# Shaping a nanobody against a Peribacillus DUF4352 protein

The target is a DUF4352 domain-containing protein from Peribacillus, possibly just one domain of it: MNETLNVGLIEVNIKEMKVMHATPDYSMIDFFHGYTHDEDFDIVKVNVEIKNNSDKKIKFSPVAFLETDRGEHLTWEDEIYLEELTGEIEGNSSKSGNIGFILNDGNIKGISVMSSDAVNDEGKVLAKGKSAEVAF

The starting binder is a nanobody (VHH): QVQLVESGGGLVQAGGSLRLSCAASGSISDYFATGWYRQAPGKQRELVAAIYSTGYIKYADSVKGRFTLSRDNAKNTVYLQMNSLKPEDTAVYYCNVKNFAAYWGQGTQVTVSS

Backbone model:
């Protein structure tokens, strides 16, 4: 599936959403203890591509908020840090990768995602964030 | 850079109430999150309550049902109504706004005596 958001000159393509059940082995248990004390848990993972079509550096998060159809609300503060997608994106460049969140209830049929605003180096909002609903 | 000024802290008996206020020098509606953190002696700063740009409000489990966060965008002010206070609520309370960077107030002391 593909959902495209245009946040000013930032283009976000939501390529895939996947819910996975994780049972970390001992080699990964310390990593996940920063996020949960449960020994097994569900993760929603959202694959995105971000294109900055301007010639300027922009601060941006492609998934700043995520709400599930089960009523769970997550923010980028809850993001499992997998790849460096939230932050600065250089002019005329792109990034792609996965953004993940641990869910209390992984029996979901869809999510609502909202990007951050697009913000310049001085903290000025250049464009308001956009949202999309993504179903399985 | 936004400036944040907290007020309303003080000494209160257990079971009492306080209302904290945080006045911002600029528009708080431009931030993705606005709220309160607290830090007790010897502990790390912890979230108490935050309101997000979506309107969603998150509370720490230890304060749910006792504390209420509210916002007045016209006054650029966020409030924390604290009821049924316990000695464990004793801390310095910090107002915070954040987007890609976080901005903090100076803090206001809340002391709850038994």
């Amino acid at each position: 599936m593909n959902e495209t958001l245009n946040v000013g000159l930032i283009e976000v393509n939501i390529k895939e959403m996947k819910v996975m059940h994780a049972t970390p082995d001992y080699s990964m248990i310390d990593f996940f203890h920063g996020y949960t004390h449960d020994e097994d848990f569900d993760i929603v993972k959202v694959n995105v591509e971000i294109k900055n079509n301007s010639d300027k550096k922009i601060k941006f998060s492609p998934v700043a908020f995520l709400e599930t159809d089960r009523g769970e609300h997550l923010t980028w503060e809850d993001e499992i840090y997998l790849e460096e997608l939230t932050g600065e994106i250089e002019g005329n460049s792109s990034k792609s990768g996965n953004i993940g969140f641990i869910l209390n209830d992984g029996n979901i049929k869809g999510i609502s995602v909202m990007s951050s605003d697009a913000v310049n180096d001085e903290g000025k909002v250049l464009a308001k964030g956009k949202s999309a609903e993504v179903a399985f | 850079q936004v400036q944040l000024v907290e007020s309303g802290g003080g000494l209160v008996q257990a079971g009492g109430s306080l209302r904290l206020s945080c006045a911002a020098s600029g528009s708080i509606s431009d931030y993705f999150a606005t709220g309160w953190y607290r830090q007790a002696p010897g502990k790390q700063r912890e979230l108490v309550a935050a309101i997000y740009s979506t309107g969603y409000i998150k509370y720490a489990d230890s304060v749910k049902g006792r504390f209420t966060l509210s916002r007045d965008n016209a006054k650029n002010t966020v409030y924390l109504q604290m009821n049924s206070l316990k000695p464990e609520d004793t801390a310095v309370y910090y107002c915070n706004v954040k987007n890609f960077a976080a901005y903090w107030g100076q803090g206001t002391q809340v002391t709850v005596s038994s």

The site combines target strand residues F65, H73, T75 and M114, helical W76 and E77, and loops carrying K59, F60 and V119. Numbering runs sequentially along each chain, without an antibody scheme. All structures and outcomes here come from computation rather than experiment. Each step alters the best design so far, the incumbent.

## 1. F100T

The binder's F100, in CDR3, lies against target K59, F60, S61, W76, G87, S116 and V119. What happens with F100T?

It ranks worse than the start and is dropped. No reliable binding pose emerges; threonine is probably too small to cover the same surface.

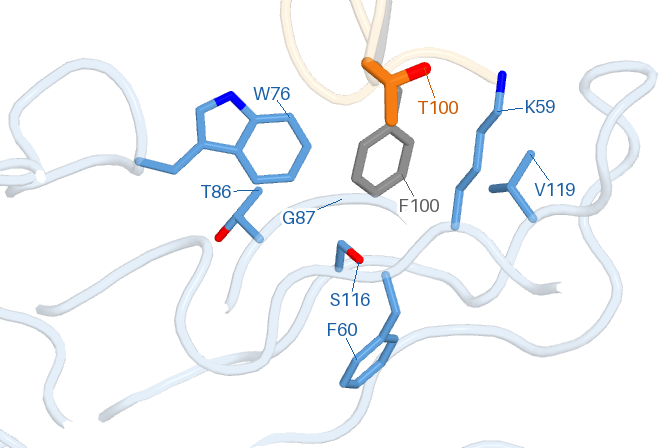
F100T overlaid on the earlier pose near K59, F60 and V119, with the old side chain gray, the new one orange and target residues blue. The close-ups each come from a single predicted structure, whose polar contacts are dashed; the description keeps to bonds found in a majority of the models.

## 2. F32D/Y52F/Y56L

In CDR1, F32 touches target F65 and W76. In CDR2, Y52 meets target F65 and T75 and hydrogen-bonds to E77, while Y56 rests on target H73. How does F32D/Y52F/Y56L fare?

It scores below the start, with an uncertain pose. Burying a charge beside aromatic rings may be costly, but the replacements cannot be judged separately.

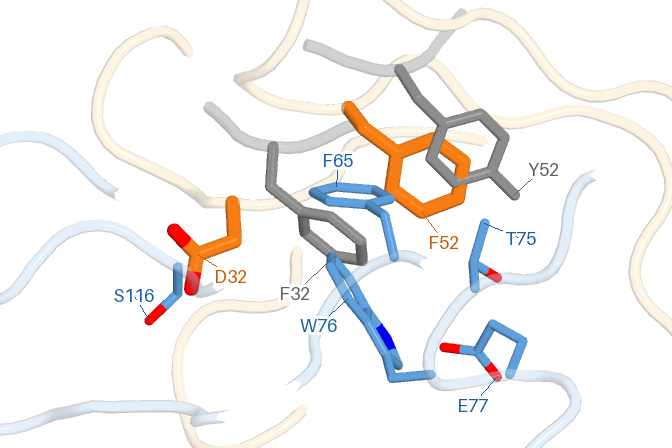
F32D and Y52F beside target F65, T75, W76 and E77.

## 3. Y52S/Y56E/F100Y

What about Y52S/Y56E/F100Y, which alters the rings facing target F65, H73 and the K59 loop, respectively?

The combination is predicted to be harmful, and the binder cannot be placed reliably. Losing both CDR2 rings is a plausible cause, though the added hydroxyl in CDR3 may contribute.

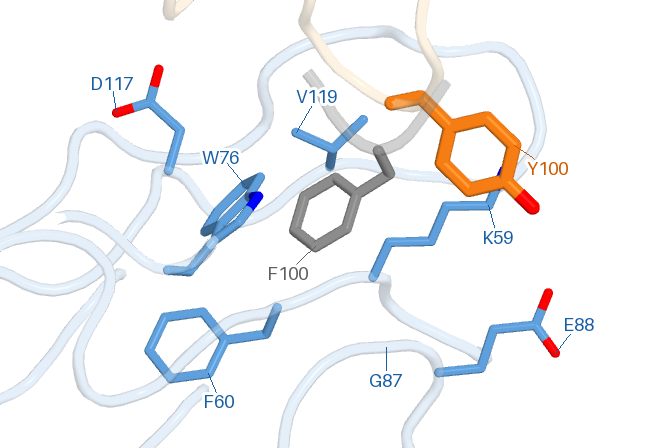
F100Y overlaid on the earlier pose, near target K59, F60 and W76.

## 4. K98G

The binder's K98, in CDR3, forms a salt bridge with target E77. What follows when K98G removes the side chain?

The replacement is predicted to be harmless but no improvement, so the start remains the incumbent. G98 only grazes target D117, and the pose shifts: binder F32, Y56 and K58 pick up target M114, F65 and T75, respectively. These contacts may offset the lost bridge.

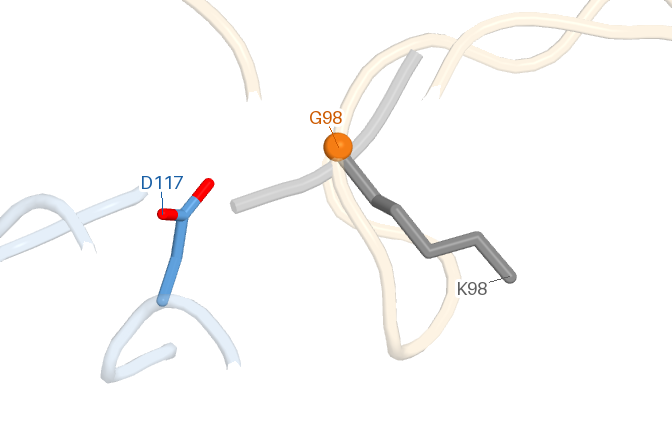
K98G near target D117, with the old binder overlaid on the new pose.

## 5. Y56W

The binder's Y56 leans on target H73. What does the larger ring of Y56W do?

It ranks far better and becomes the incumbent. W56 still lies against H73, while binder F32 gains target T75. A broader ring may cover the histidine more fully, though such similar contacts hardly explain the size of the gain.

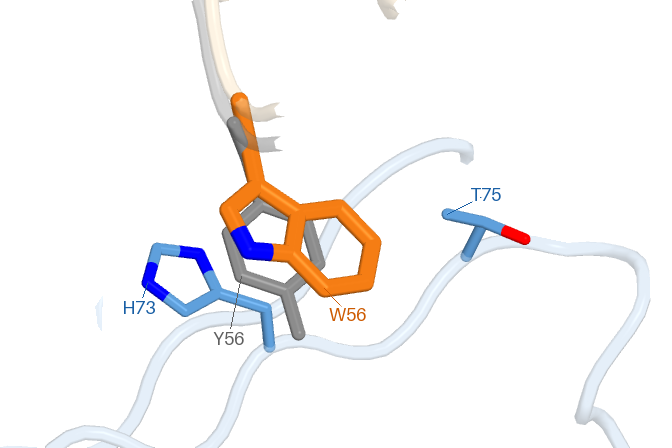
Y56W beside target H73 and T75.

## 6. K98G

With W56 in place, binder K98 still pairs with target E77. How does K98G fare here?

It scores below the incumbent, so lysine stays. Again G98 skims target D117 and the pose shifts. Binder F32 trades target T75 and E77 for A64 and M114, and binder W56 gains target F65. Whether repacking compensates for the bridge apparently depends on the rest of the interface.

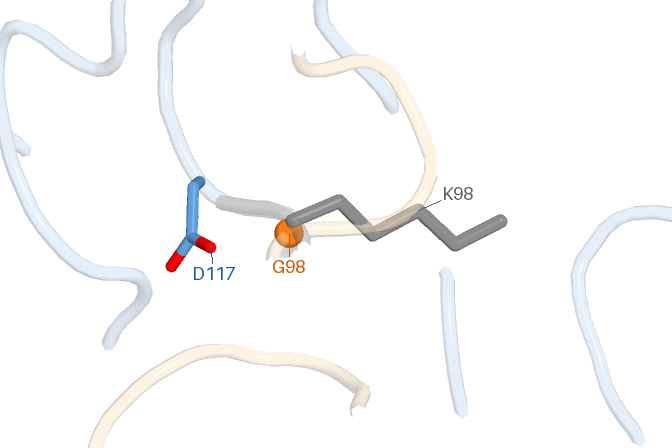
K98G and target D117, with the old binder superposed on the new pose.

## 7. N99Y

In CDR3, N99 only brushes target W76 and V119. What comes of N99Y?

It ranks far worse, leaving no dependable pose. A rigid ring may not fit here, or may disturb the binder's neighbouring F100.

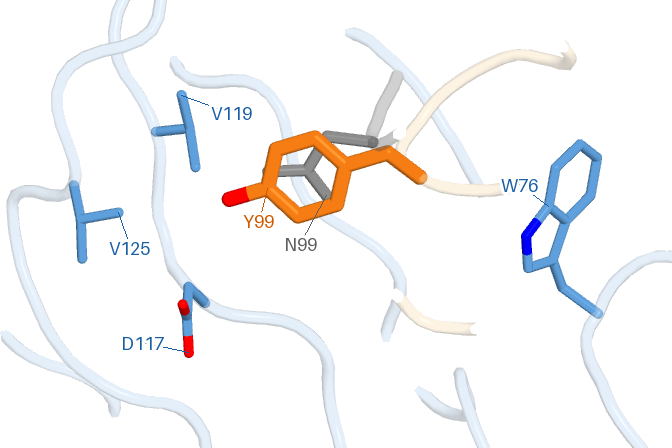
N99Y among target W76, D117, V119 and V125.

## 8. Y52V

The binder's Y52 sits against target F65 and T75. How does Y52V compare?

It is predicted to weaken binding greatly, and the pose is unresolved. Valine is hydrophobic, but probably too short to reach what the ring reaches.

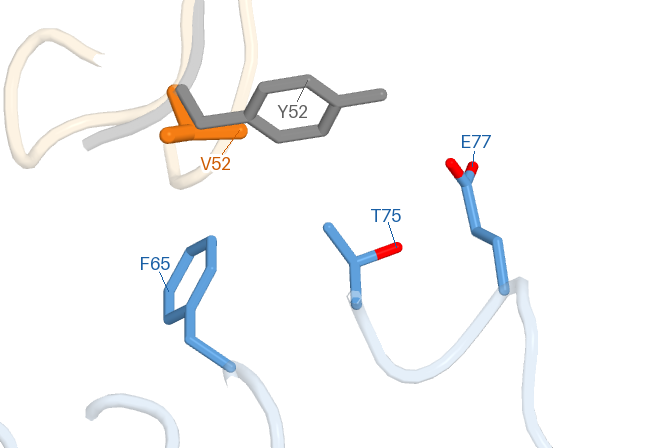
Y52V overlaid on the earlier pose, near target F65, T75 and E77.

## 9. F32I

The binder's F32 now contacts target F65, T75, W76 and E77. What is the effect of F32I, one hydrophobic residue for another?

It scores far below the incumbent, without a trustworthy pose. Isoleucine branches next to the backbone, which may give it an awkward shape and too little reach.

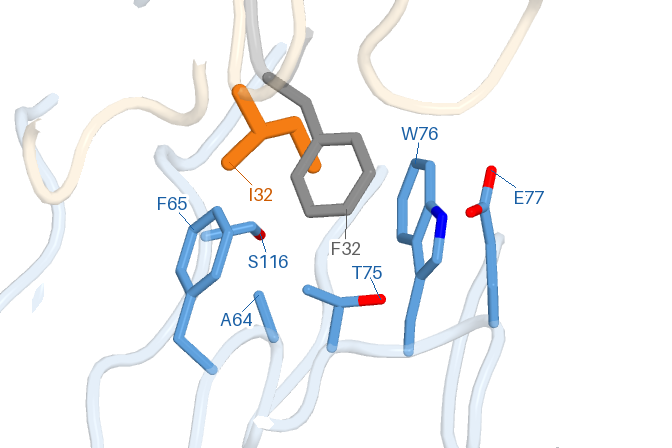
F32I beside target F65, T75, W76 and E77.

## 10. G55D/W56Y/K98G

The binder's G55, in CDR2, has no steady partner, while its W56 and K98 meet target H73 and E77. Where does G55D/W56Y/K98G land?

It ranks far worse, with no settled pose. Apart from G55D, this is the design from step 4, which only matches the start, so the aspartate need not be to blame.

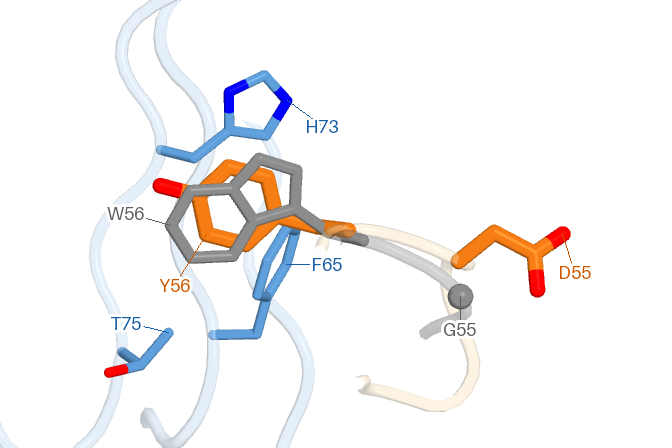
W56Y and G55D near target F65, H73 and T75.

## 11. D30Q/F32Y/S53T

The binder's D30, in CDR1, skims target D117, V125 and K128, and S53, in CDR2, skims target F65. Binder F32 lies against target F65 and T75 through E77. What does D30Q/F32Y/S53T bring?

It is predicted to be harmful. Q30 and T53 keep the same light contacts, while Y32 retains F65 and W76 but loses T75 and E77; binder W56 gains T75. The new hydroxyl may suit this hydrophobic spot poorly, but its effect is not isolated.

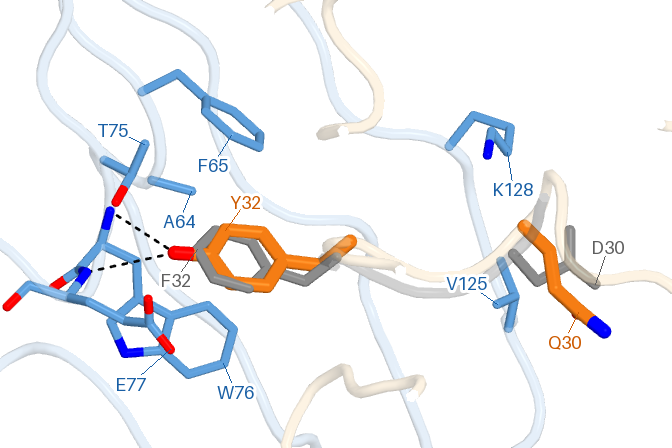
F32Y and D30Q with target F65, W76, V125 and K128.

## 12. W56Y/K58R/K98G

In CDR2, K58 now only grazes target D78, while binder W56 and K98 hold target H73 and E77. How does W56Y/K58R/K98G rank?

Far worse, and its placement is unclear. As in step 10, giving up the tryptophan and the salt bridge could suffice, so we learn little about the arginine.

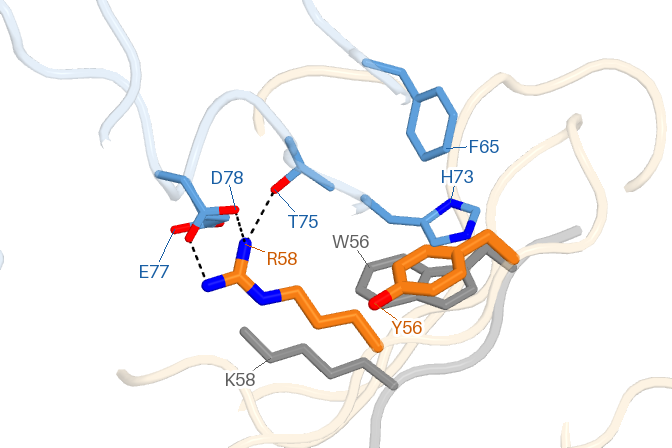
W56Y and K58R near target H73, T75, E77 and D78.

## 13. F32M

Consider binder F32 again, against target F65, T75, W76 and E77. What happens with F32M?

It is predicted to strengthen binding and joins W56 in the incumbent. M32 nestles against target W76 and S116. Binder Y52 and K98 gain contact with W76, while F100 loses it. Flexible, unbranched methionine may fit where a ring or isoleucine is more awkward, letting its neighbours close in.

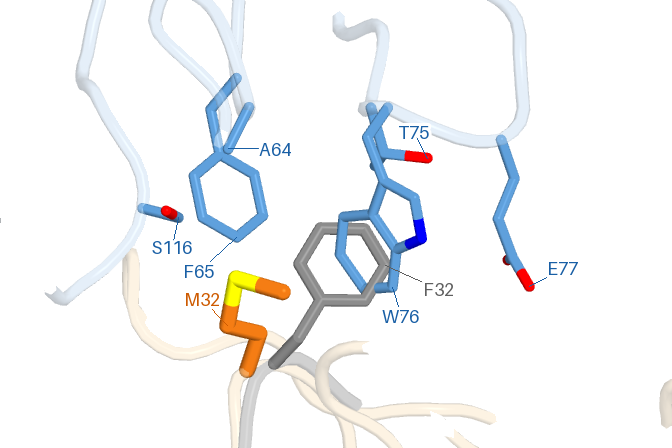
F32M among target F65, W76 and S116.

## 14. A33S/N99R/A101G

In CDR1, A33 lightly touches target W76. In CDR3, N99 brushes target W76 and G123, and binder A101 has no steady contact. What do we expect from A33S/N99R/A101G?

It scores above the incumbent, and all three replacements carry forward. R99 lies along target V119 and hydrogen-bonds to the backbone of G123, while S33 and G101 add no contacts. Binder F100 gains target T86 and loses S116. Arginine's flexible reach and polar tip may offer what tyrosine lacks in step 7, but the credit belongs to the set.

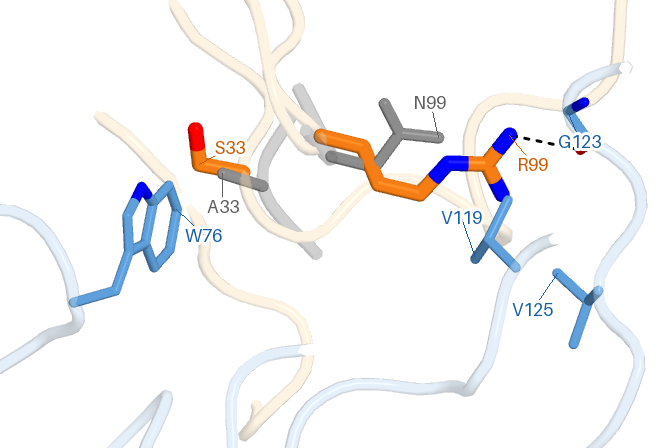
N99R and A33S with target W76, V119 and G123.

## 15. F100T

The binder's F100 now rests on target K59, F60, T86 and V119. What does F100T do in this setting?

It is predicted to be very harmful, with no reliable pose. As in step 1, these target loops seem to need a large hydrophobic partner.

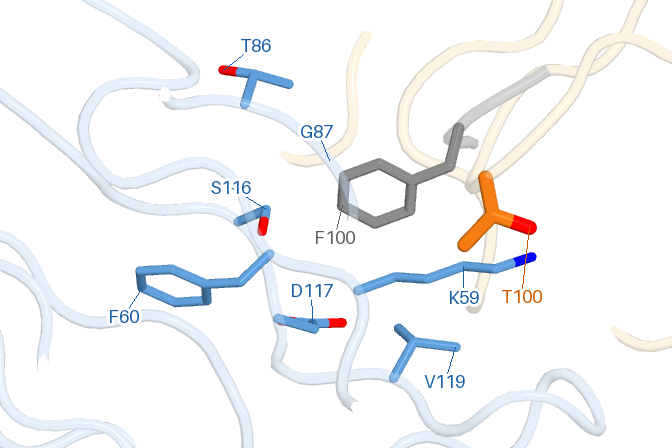
F100T overlaid on the earlier pose, near target K59, F60, T86 and V119.

## 16. S53N/T54S/F100Y

In CDR2, S53 grazes target F65 and T54 presses against it, while binder F100 occupies the target loops. How does S53N/T54S/F100Y fare?

It ranks far worse, and no clear pose appears. Both combinations containing F100Y lose, suggesting an unwelcome hydroxyl, though neither tests it alone.

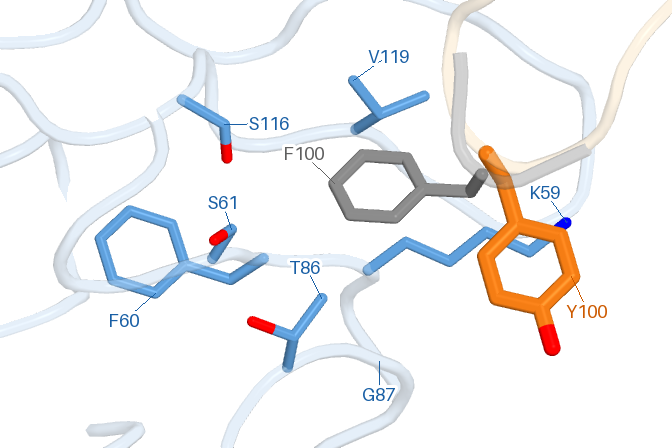
F100Y overlaid on the earlier pose, beside target K59, F60, T86 and V119.

## 17. Y52S

The binder's Y52 now spans target F65, T75 and W76. What results from Y52S alone?

It scores far below the incumbent. The binder adopts a different pose, with S52 touching only W76. The ring probably helps set the nanobody's orientation.

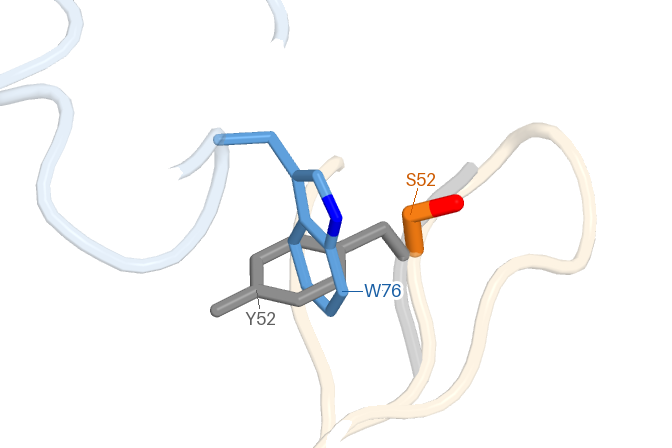
Y52S and target W76, with the old binder overlaid on the new pose.

## 18. Y52R

And Y52R, which offers a long, charged side chain to the same target F65, T75 and W76?

It is predicted to weaken binding sharply, leaving the pose uncertain. Taken with valine and serine, this suggests that the patch needs an aromatic face as well as reach.

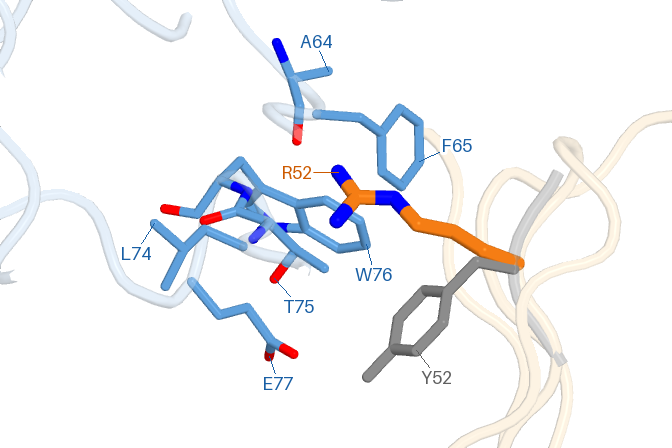
Y52R overlaid on the earlier pose, near target F65, T75, W76 and E77.

## What the target wants

The best design, from step 14, carries F32M/A33S/Y56W/N99R/A101G: QVQLVESGGGLVQAGGSLRLSCAASGSISDYMSTGWYRQAPGKQRELVAAIYSTGWIKYADSVKGRFTLSRDNAKNTVYLQMNSLKPEDTAVYYCNVKRFGAYWGQGTQVTVSS

It ranks far better than the start, and its interface is confidently predicted.

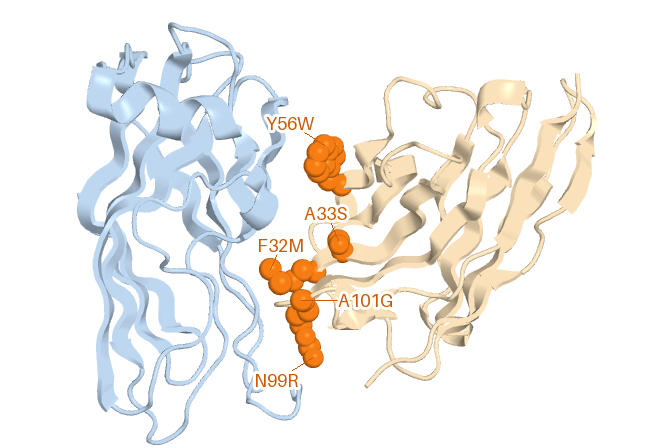
The final complex, with the target pale blue, the binder pale orange and side chains that differ from the start as orange spheres.

The predictions favor three aromatic anchors on the binder: Y52 across target F65, T75 and W76; W56 on target H73; and F100 among target K59, F60, T86 and V119. They also favor a flexible hydrophobic M32 against target W76 and S116, and a positive K98 paired with target E77. Binder R99, reaching target V119 and G123, is favored in company with S33 and G101. Binder D30 and T54 add contacts with target V125 and F65, though neither is tested alone.

The same predictions argue against removing the ring at binder position 52 or 100, placing isoleucine at 32 or tyrosine at 99, and stripping K98 once W56 is present. Added hydroxyls at 32 and 100 are also suspect, although that evidence comes only from combined replacements.